# Changing a minibinder against an ImmA/IrrE family metallo-endopeptidase

The target is an ImmA/IrrE family metallo-endopeptidase from a Bacillota bacterium.

Target sequence: MKNKRLADRRTEDQHLRQLFPDNPHLQKLLAKCTAMQVSLSRSLVPEQWLYHPGRRTIMVWEPDLTEQSLSFLVVILAHELGHAADFDAHPNKRRMIKHLHWASAPPSLEKAAFVRGFRLLMELSIPVSLDDYIMMIEPPMAEKVRAEIEENLLCCLLRPAAGLGKNA

Starting minibinder: MFFVKFEFSDDDDNDDEKYKEFYLEQLPLMIPELERMLASGEVTREDLIDGRDEFERNPKLRIGASLARVVLYNASKKLLQ

Folding the sequences together gives this model.
């Protein structure tokens, strides 16, 4: 029983990966899923993608893979990987989420995923501008995500100049 | 109206099925509420058509979408059939 369930999940992951359009940016993101030990599974809720932290699995609404634009697929996959990165960086967050209702995820959780999703796009050298990325997010969340990303970028530019304090 | 709590179990490998079952419970609750709102004039049929079409064509409504938004979309589709 357990071995059949694992084999079914591996087969489903392989199947879903093959359904993604043949695009180098999506392949980078799928390779990142593998590197982060994140698998894919079919979403059982129509029109919804989500990240399941207990299973380390992105639940994909399969029809989107053929019906949606490449831009949609890049951003939504980066968003769900952003959730994975966020939970990995904050191990206690998974415990706290088990005491909250996932159907109504708090806005701070979604913001973190969007911010980390953009960071993953930059890390992978996928050419999505911040302006284009933000257009894929509803206001006022879009404004909060832009502000945090821009603040993070400014801090990165300033930190190399201020790094001398570490030796004092 | 849709302040319904759902709790995932730590000890159960079928959390996916439990989540699907929760979604399927919310859908029939949303439909009568939308019917009441149509009858009272709080929403119009055109509002439901516009909302359905916007969800289908606008990625910002899909990426990071809550279960509540997905329930509303699917209930609207069913009423508009």
């Amino acid at each position: 029983m357990k071995n059949k369930r694992l084999a079914d999940r591996r087969t489903e992951d392989q199947h879903l990966r093959q359904l993604f359009p043949d695009n180098p940016h999506l392949q980078k993101l799928l390779a990142k899923c593998t590197a982060m030990q994140v698998s894919l599974s079919r979403s059982l809720v129509p029109e919804q993608w989500l990240y399941h932290p207990g299973r380390r699995t992105i639940m994909v609404w399969e029809p989107d893979l053929t019906e949606q634009s490449l831009s949609f697929l890049v951003v939504i996959l980066a968003h769900e990987l952003g959730h994975a990165a966020d939970f990995d960086a904050h191990p206690n967050k998974r415990r706290m989420i088990k005491h909250l209702h996932w159907a109504s995820a708090p806005p701070s959780l979604e913001k973190a995923a969007f911010v980390r999703g953009f960071r993953l796009l930059m890390e992978l050298s996928i050419p999505v501008s911040l302006d284009d990325y933000i257009m894929m997010i509803e206001p006022p969340m879009a404004e909060k995500v832009r502000a945090e990303i821009e603040e993070n970028l400014l801090c990165c530019l300033l930190r190399p100049a201020a790094g001398l304090g570490k030796n004092a | 109206m849709f302040f319904v709590k759902f709790e995932f179990s730590d000890d159960d490998d079928n959390d996916d099925e439990k989540y699907k079952e929760f979604y399927l419970e919310q859908l029939p609750l949303m439909i009568p509420e939308l019917e009441r709102m149509l009858a009272s004039g709080e929403v119009t049929r055109e509002d439901l058509i516009d909302g359905r079409d916007e969800f289908e064509r606008n990625p910002k409504l899909r990426i990071g979408a809550s279960l509540a938004r997905v329930v509303l979309y699917n209930a609207s589709k069913k009423l508009l059939q």

All structures and binding effects here are computed predictions, not measurements.

## Variant 1

Upon F55->Y + G64->A, the complex is predicted to form far less readily than with the starting design, which remains the running best. Binder F55, in helix 2, originally rests against target E47, while the binder's loop residue G64 just grazes target H79 and E110. The variant has no reliable pose. The loop may need glycine's small size or flexibility, but the added hydroxyl at position 55 could also be responsible.

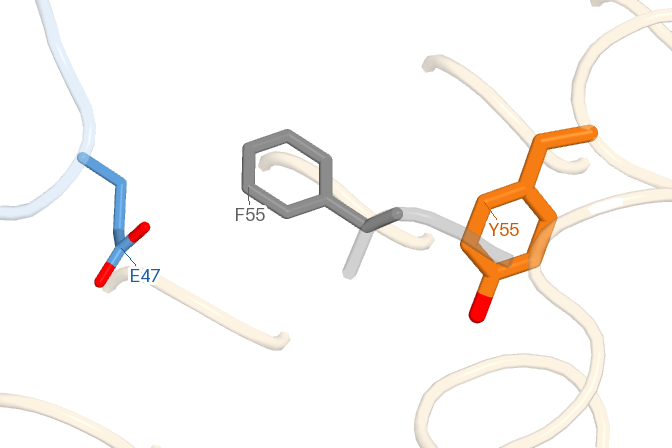
F55->Y laid onto the earlier pose, with the old side chain gray, the new one orange and target E47 blue. Each close-up shows one of several predicted models, with close polar atoms joined by dashes; the text goes by what most predictions agree on, which may be fewer bonds.

## Variant 2

The binder is altered by I63->V + L67->E, and its predicted grip loosens greatly. Binder I63 reaches from a loop into a largely hydrophobic pocket of target F72, V75, I76, H79, F114 and M136, and binder L67, in helix 3, touches target A103. The variant cannot be placed with confidence. Valine may underfill the pocket, and glutamate may bring charge to a nonpolar contact.

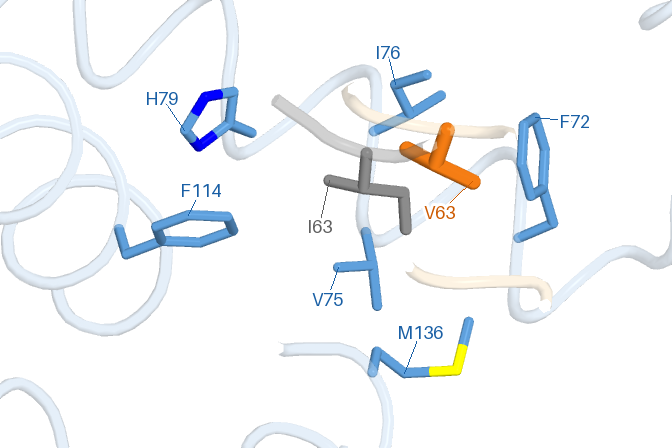
I63->V laid onto the earlier pose, among target F72, V75, I76, H79, F114 and M136.

## Variant 3

Against the target, E7->T makes for an essentially unchanged binder in the prediction. The binder's loop residue E7 has no steady partner, whereas threonine lies against target K98 and hydrogen-bonds to its backbone. Binder S66 also gains a hydrogen bond to the backbone of target A103. These additions bring no evident benefit, and the change is not kept.

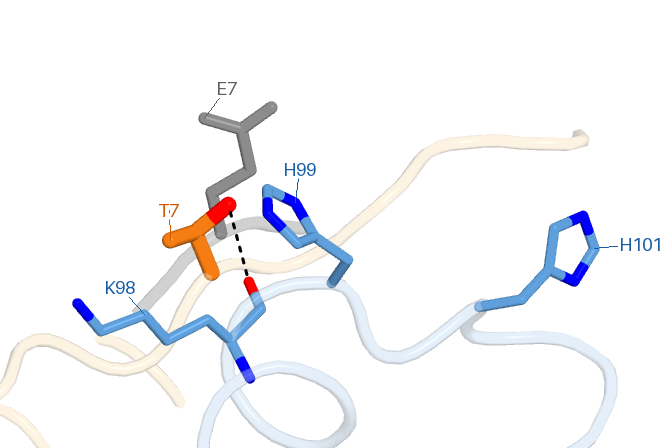
E7->T beside target K98, H99 and H101.

## Variant 4

Per the model, E7->R + Y23->H probably lowers affinity sharply. Binder Y23, in helix 1, covers target V45 and P46 in the running best, but no dependable pose emerges for the variant. The smaller, more polar histidine may suit that nonpolar patch poorly, although the charge reversal at binder position 7 cannot be excluded as a cause.

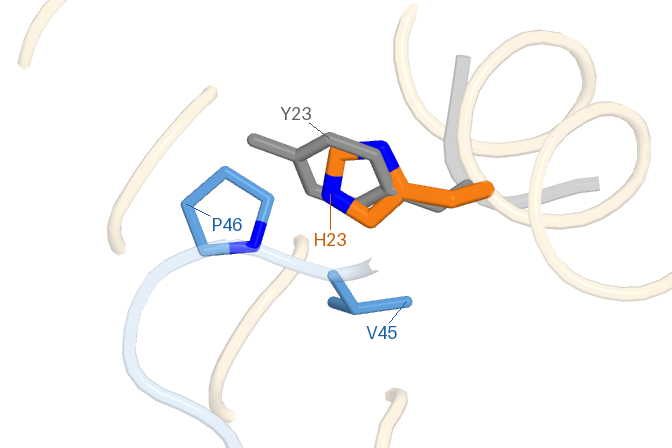
Y23->H beside target V45 and P46.

## Variant 5

Upon R62->Q, the modelled complex forms far less readily. The binder's loop residue R62 makes salt bridges with target E47 and D64, hydrogen-bonds to the E47 backbone and leans on target F72. With glutamine, the pose becomes uncertain. This lone change suggests that arginine's reach and positive charge matter at this acidic site.

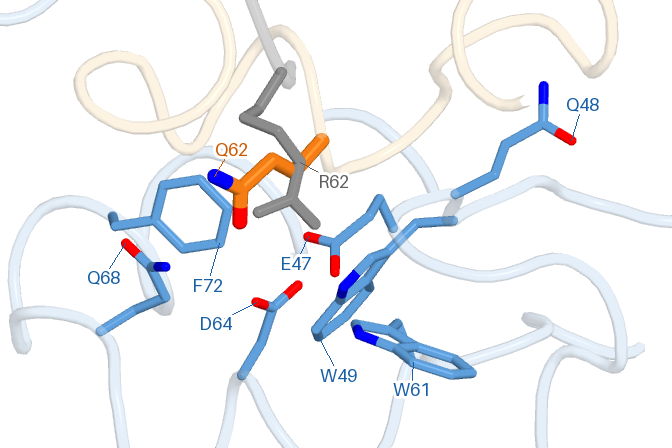
R62->Q laid onto the earlier pose, near target E47, D64 and F72.

## Variant 6

The binder is altered by F8->Y + K20->M, and its predicted grip stays about as it was. Binder loop position 8 trades target W102 for K98, and binder D10 loses its salt bridge to that lysine. In helix 1, binder M20 touches target L44 as K20 does, plausibly because both offer a long aliphatic chain. Neither change is kept.

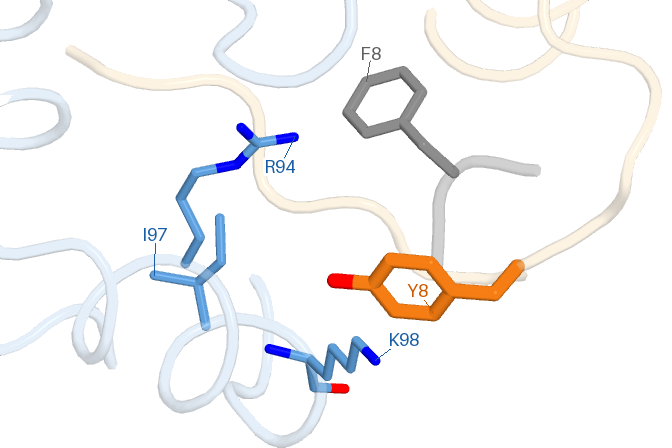
F8->Y near target R94, I97 and K98, with the old binder laid onto the new pose.

## Variant 7

Against the target, F8->L makes for a binder predicted to be about as good. Leucine meets target P53 where phenylalanine meets target W102, and binder D10 gains a salt bridge with target R94. This loop seems able to exchange partners at little cost. The starting design is still the running best.

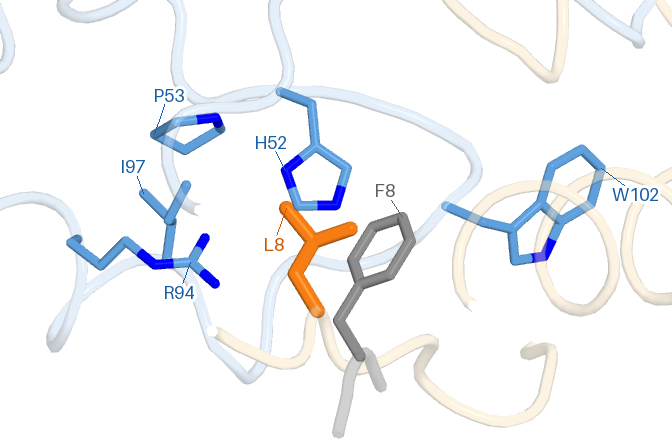
F8->L near target P53, R94 and W102.

## Variant 8

Per the model, K5->Y probably boosts affinity, and the variant becomes the running best. The binder's loop residue K5 lies against target H101, while tyrosine only brushes target I97 and K98. Nearby, binder M1 gains backbone hydrogen bonds to target Y51 and E80, and binder F2 settles against target H83. The benefit may come from this resettled N-terminus, despite the loss of salt bridges from binder D10 to target K98 and from binder R62 to target E47.

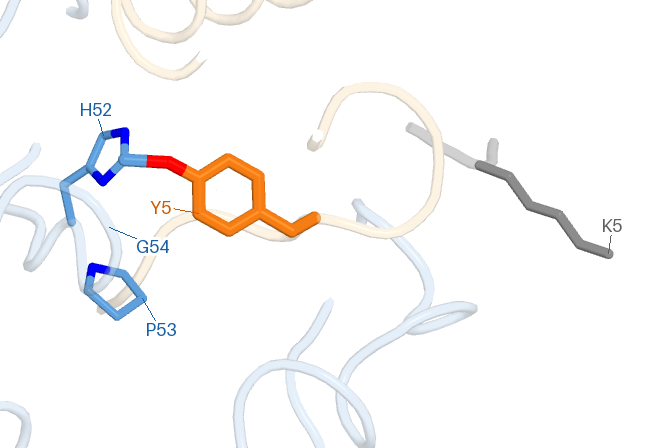
K5->Y near target H52, P53 and G54, with the old binder laid onto the new pose.

## Variant 9

Upon D16->P + P28->E, the complex is predicted to form more readily, and both changes join Y5 in the running best. Binder P16 gives up aspartate's salt bridge to target R55 but nestles against target R55 and M59. Binder position 28 has no steady contact either way. The backbone of binder N14 gains a hydrogen bond to target H52 as binder D15 loses one, and binder R62 recovers its bridge to target E47.

Proline often suits the start of a helix and strains its middle, so either change could help helix 1; their effects are not separated.

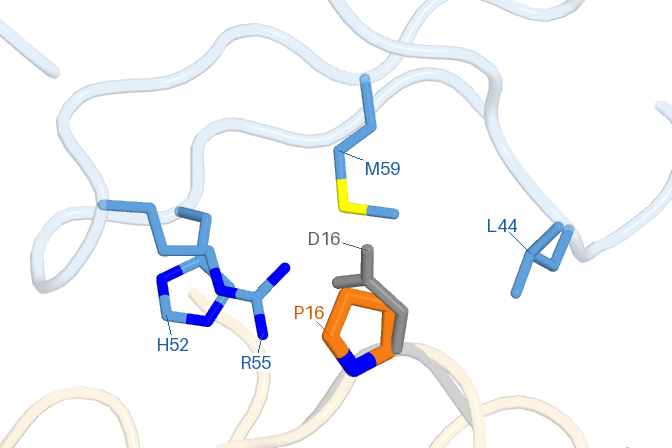
D16->P beside target L44, H52, R55 and M59.

## Variant 10

The binder is altered by F22->Y + A65->R, which greatly loosens its computed grip. In helix 1, binder position 22 leaves target W102 to hydrogen-bond with target H101, and binder Q26 and A68 also lose the tryptophan, though binder Y19 gains it. The loop backbone of binder A65 hydrogen-bonds to target Q48, which R65 hardly touches. Either disturbance could account for the drop.

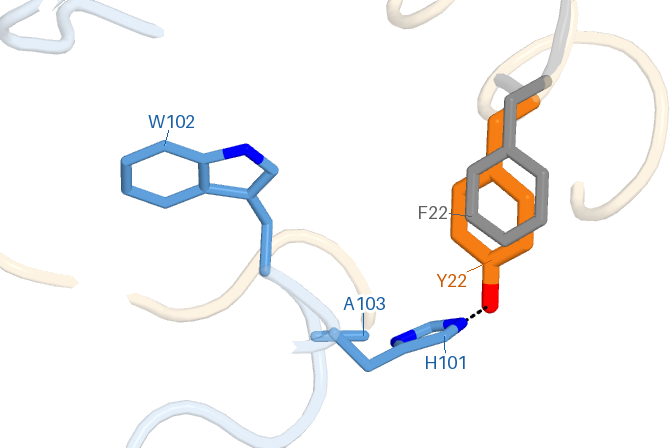
F22->Y beside target H101, W102 and A103.

## Variant 11

Against the target, L61->I + V70->A makes for a far worse binder in the model. Binder L61, in the loop, rests on target E138, which isoleucine scarcely reaches. Binder V70, in helix 3, meets target Q48, whereas alanine only skims target V45 and P46. The pose shifts and binder M1 and F2 lose contacts, suggesting that one or both original side chains help seat the whole binder.

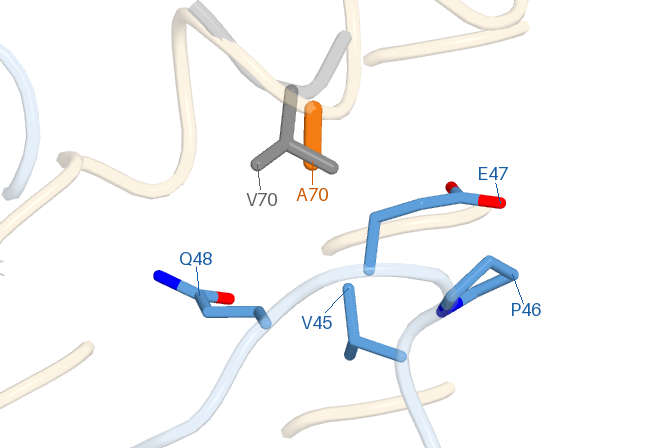
V70->A beside target V45, P46, E47 and Q48.

## Variant 12

Per the model, L67->H probably lowers affinity. Histidine keeps leucine's contact with target W102, adds target V45 and hydrogen-bonds to target Q48, while binder A68 loses its contact with the tryptophan. A new hydrogen bond may not repay the cost of removing a polar ring from water and disturbing its neighbour.

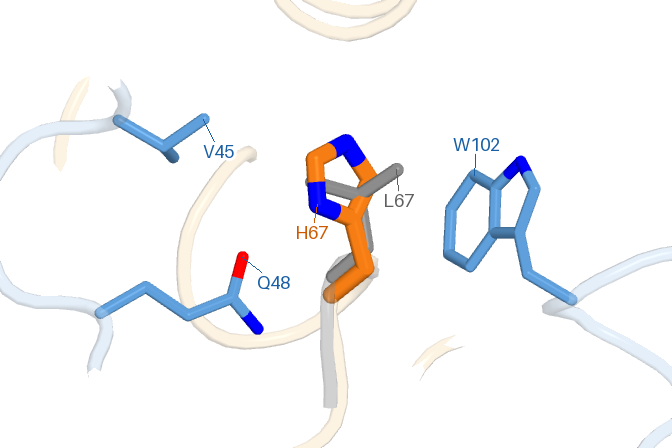
L67->H beside target V45, Q48 and W102.

## Variant 13

Upon D10->Q + F55->D, the complex is expected to form far less readily. In the running best, the binder's loop residue D10 pairs with target K98, and binder F55 lies against target E47. The variant yields no trustworthy pose. Glutamine cannot form the salt bridge, but variants 6 and 8 tolerate its loss, so suspicion falls more on placing an acid beside target E47.

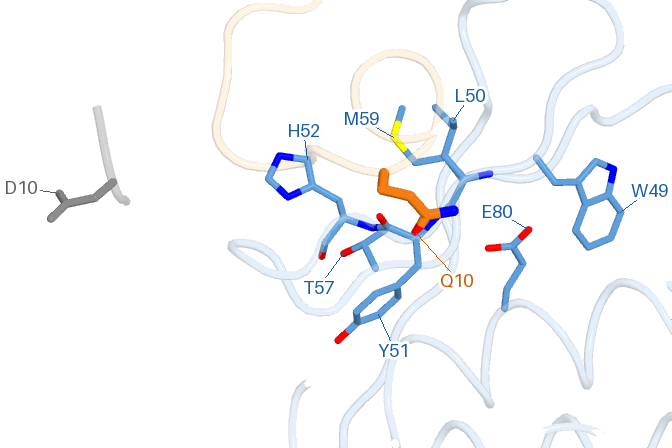
D10->Q laid onto the earlier pose, with target L50, Y51, H52 and E80.

## Variant 14

The binder is altered by F22->M + V70->L, and its predicted grip loosens. Binder M22 still touches target W102, and binder L70 keeps target Q48 while adding E47. Elsewhere, binder M1, F2 and Y19 lose target L50, L109 and V45 respectively, though Y19 finds other partners. The new shapes may preserve local contacts at the expense of distant ones.

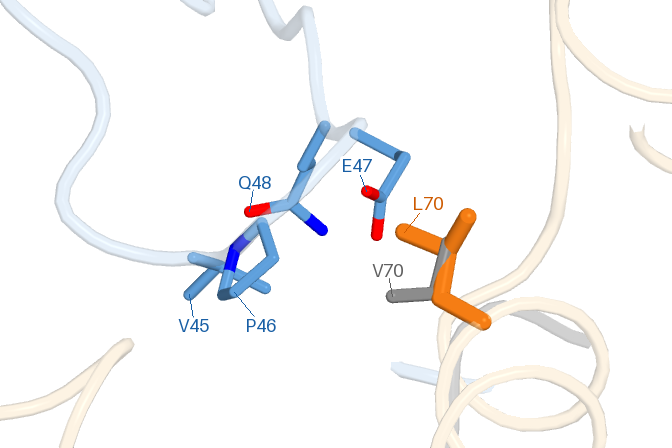
V70->L beside target V45, P46, E47 and Q48.

## Variant 15

Against the target, F2->E + R62->M is predicted to make a far worse binder. Binder F2 sits against target H83, A105 and L109, whereas glutamate merely grazes target H99. Binder M62 retains target F72 but none of arginine's polar bonds to target E47 and D64, and the pose shifts. Both changes look mismatched: one brings charge to a mostly nonpolar patch, and the other removes it from an acidic one.

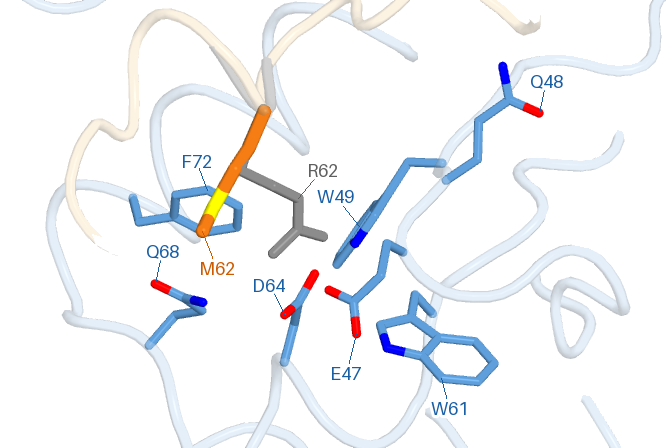
R62->M near target E47, D64 and F72.

## Variant 16

Per the model, F3->L + R69->F probably lowers affinity. The binder's loop residue F3 makes only glancing contacts, while L3 touches target H52 and pairs its backbone with that of target Y51. In helix 3, binder R69 forms a salt bridge with target E138, but F69 finds no steady partner. Binder Q26 and A68 also lose target W102. These losses plausibly outweigh the gains.

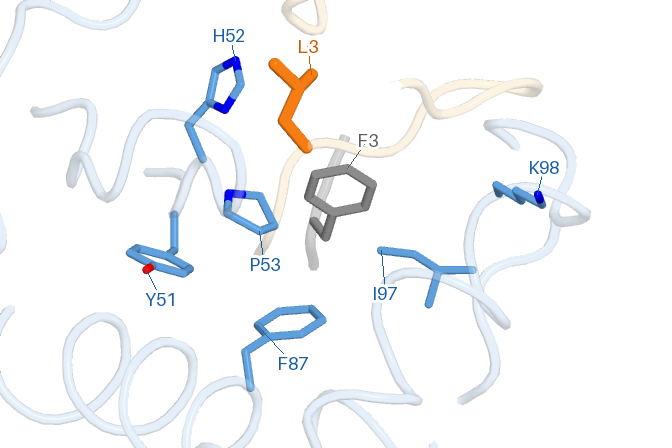
F3->L near target Y51, H52, P53 and I97.

## Variant 17

Upon D15->S, the modelled complex forms about as readily, and the change is not kept. Either loop residue only skims target R55. Binder Y19 and N74 gain contacts with target Q48 and E47, perhaps offsetting the loss of binder R62's bridge to target E47 and binder A68's contact with target W102.

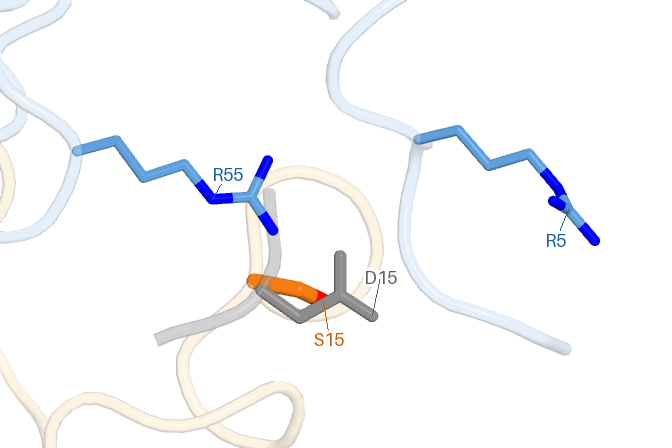
D15->S near target R5 and R55.

## What this target wants

The overall best is variant 9, carrying K5->Y + D16->P + P28->E, and it is predicted to bind far better than the starting design.

Final sequence: MFFVYFEFSDDDDNDPEKYKEFYLEQLELMIPELERMLASGEVTREDLIDGRDEFERNPKLRIGASLARVVLYNASKKLLQ

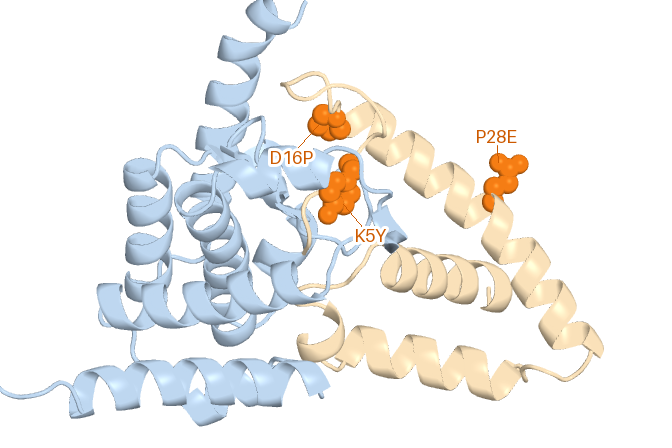
The final complex, with the target pale blue, the binder pale orange and the side chains that differ from the start as orange spheres.

The predictions favor a binder loop with arginine at 62 facing target E47 and D64, and isoleucine at 63 filling the hydrophobic pocket. They favor tyrosine over lysine at binder position 5, and leucine over histidine at 67. In the final complex, both join binder F22, Q26 and A68 around target W102. In helix 1, proline at 16 is favored together with glutamate at 28.

Paired changes give less certain support to the binder's I63, and to aromatic rings at 2, 22, 23 and 55, small residues at 64 and 65, leucine at 61, valine at 70, and arginine at 69 opposite target E138. Binder positions 7, 8, 15 and 20 accept some changes without predicted gain.

The predictions argue against neutralizing binder R62, putting polar or charged groups on nonpolar patches, and adding local contacts that unseat the binder's N-terminus or its cluster around target W102.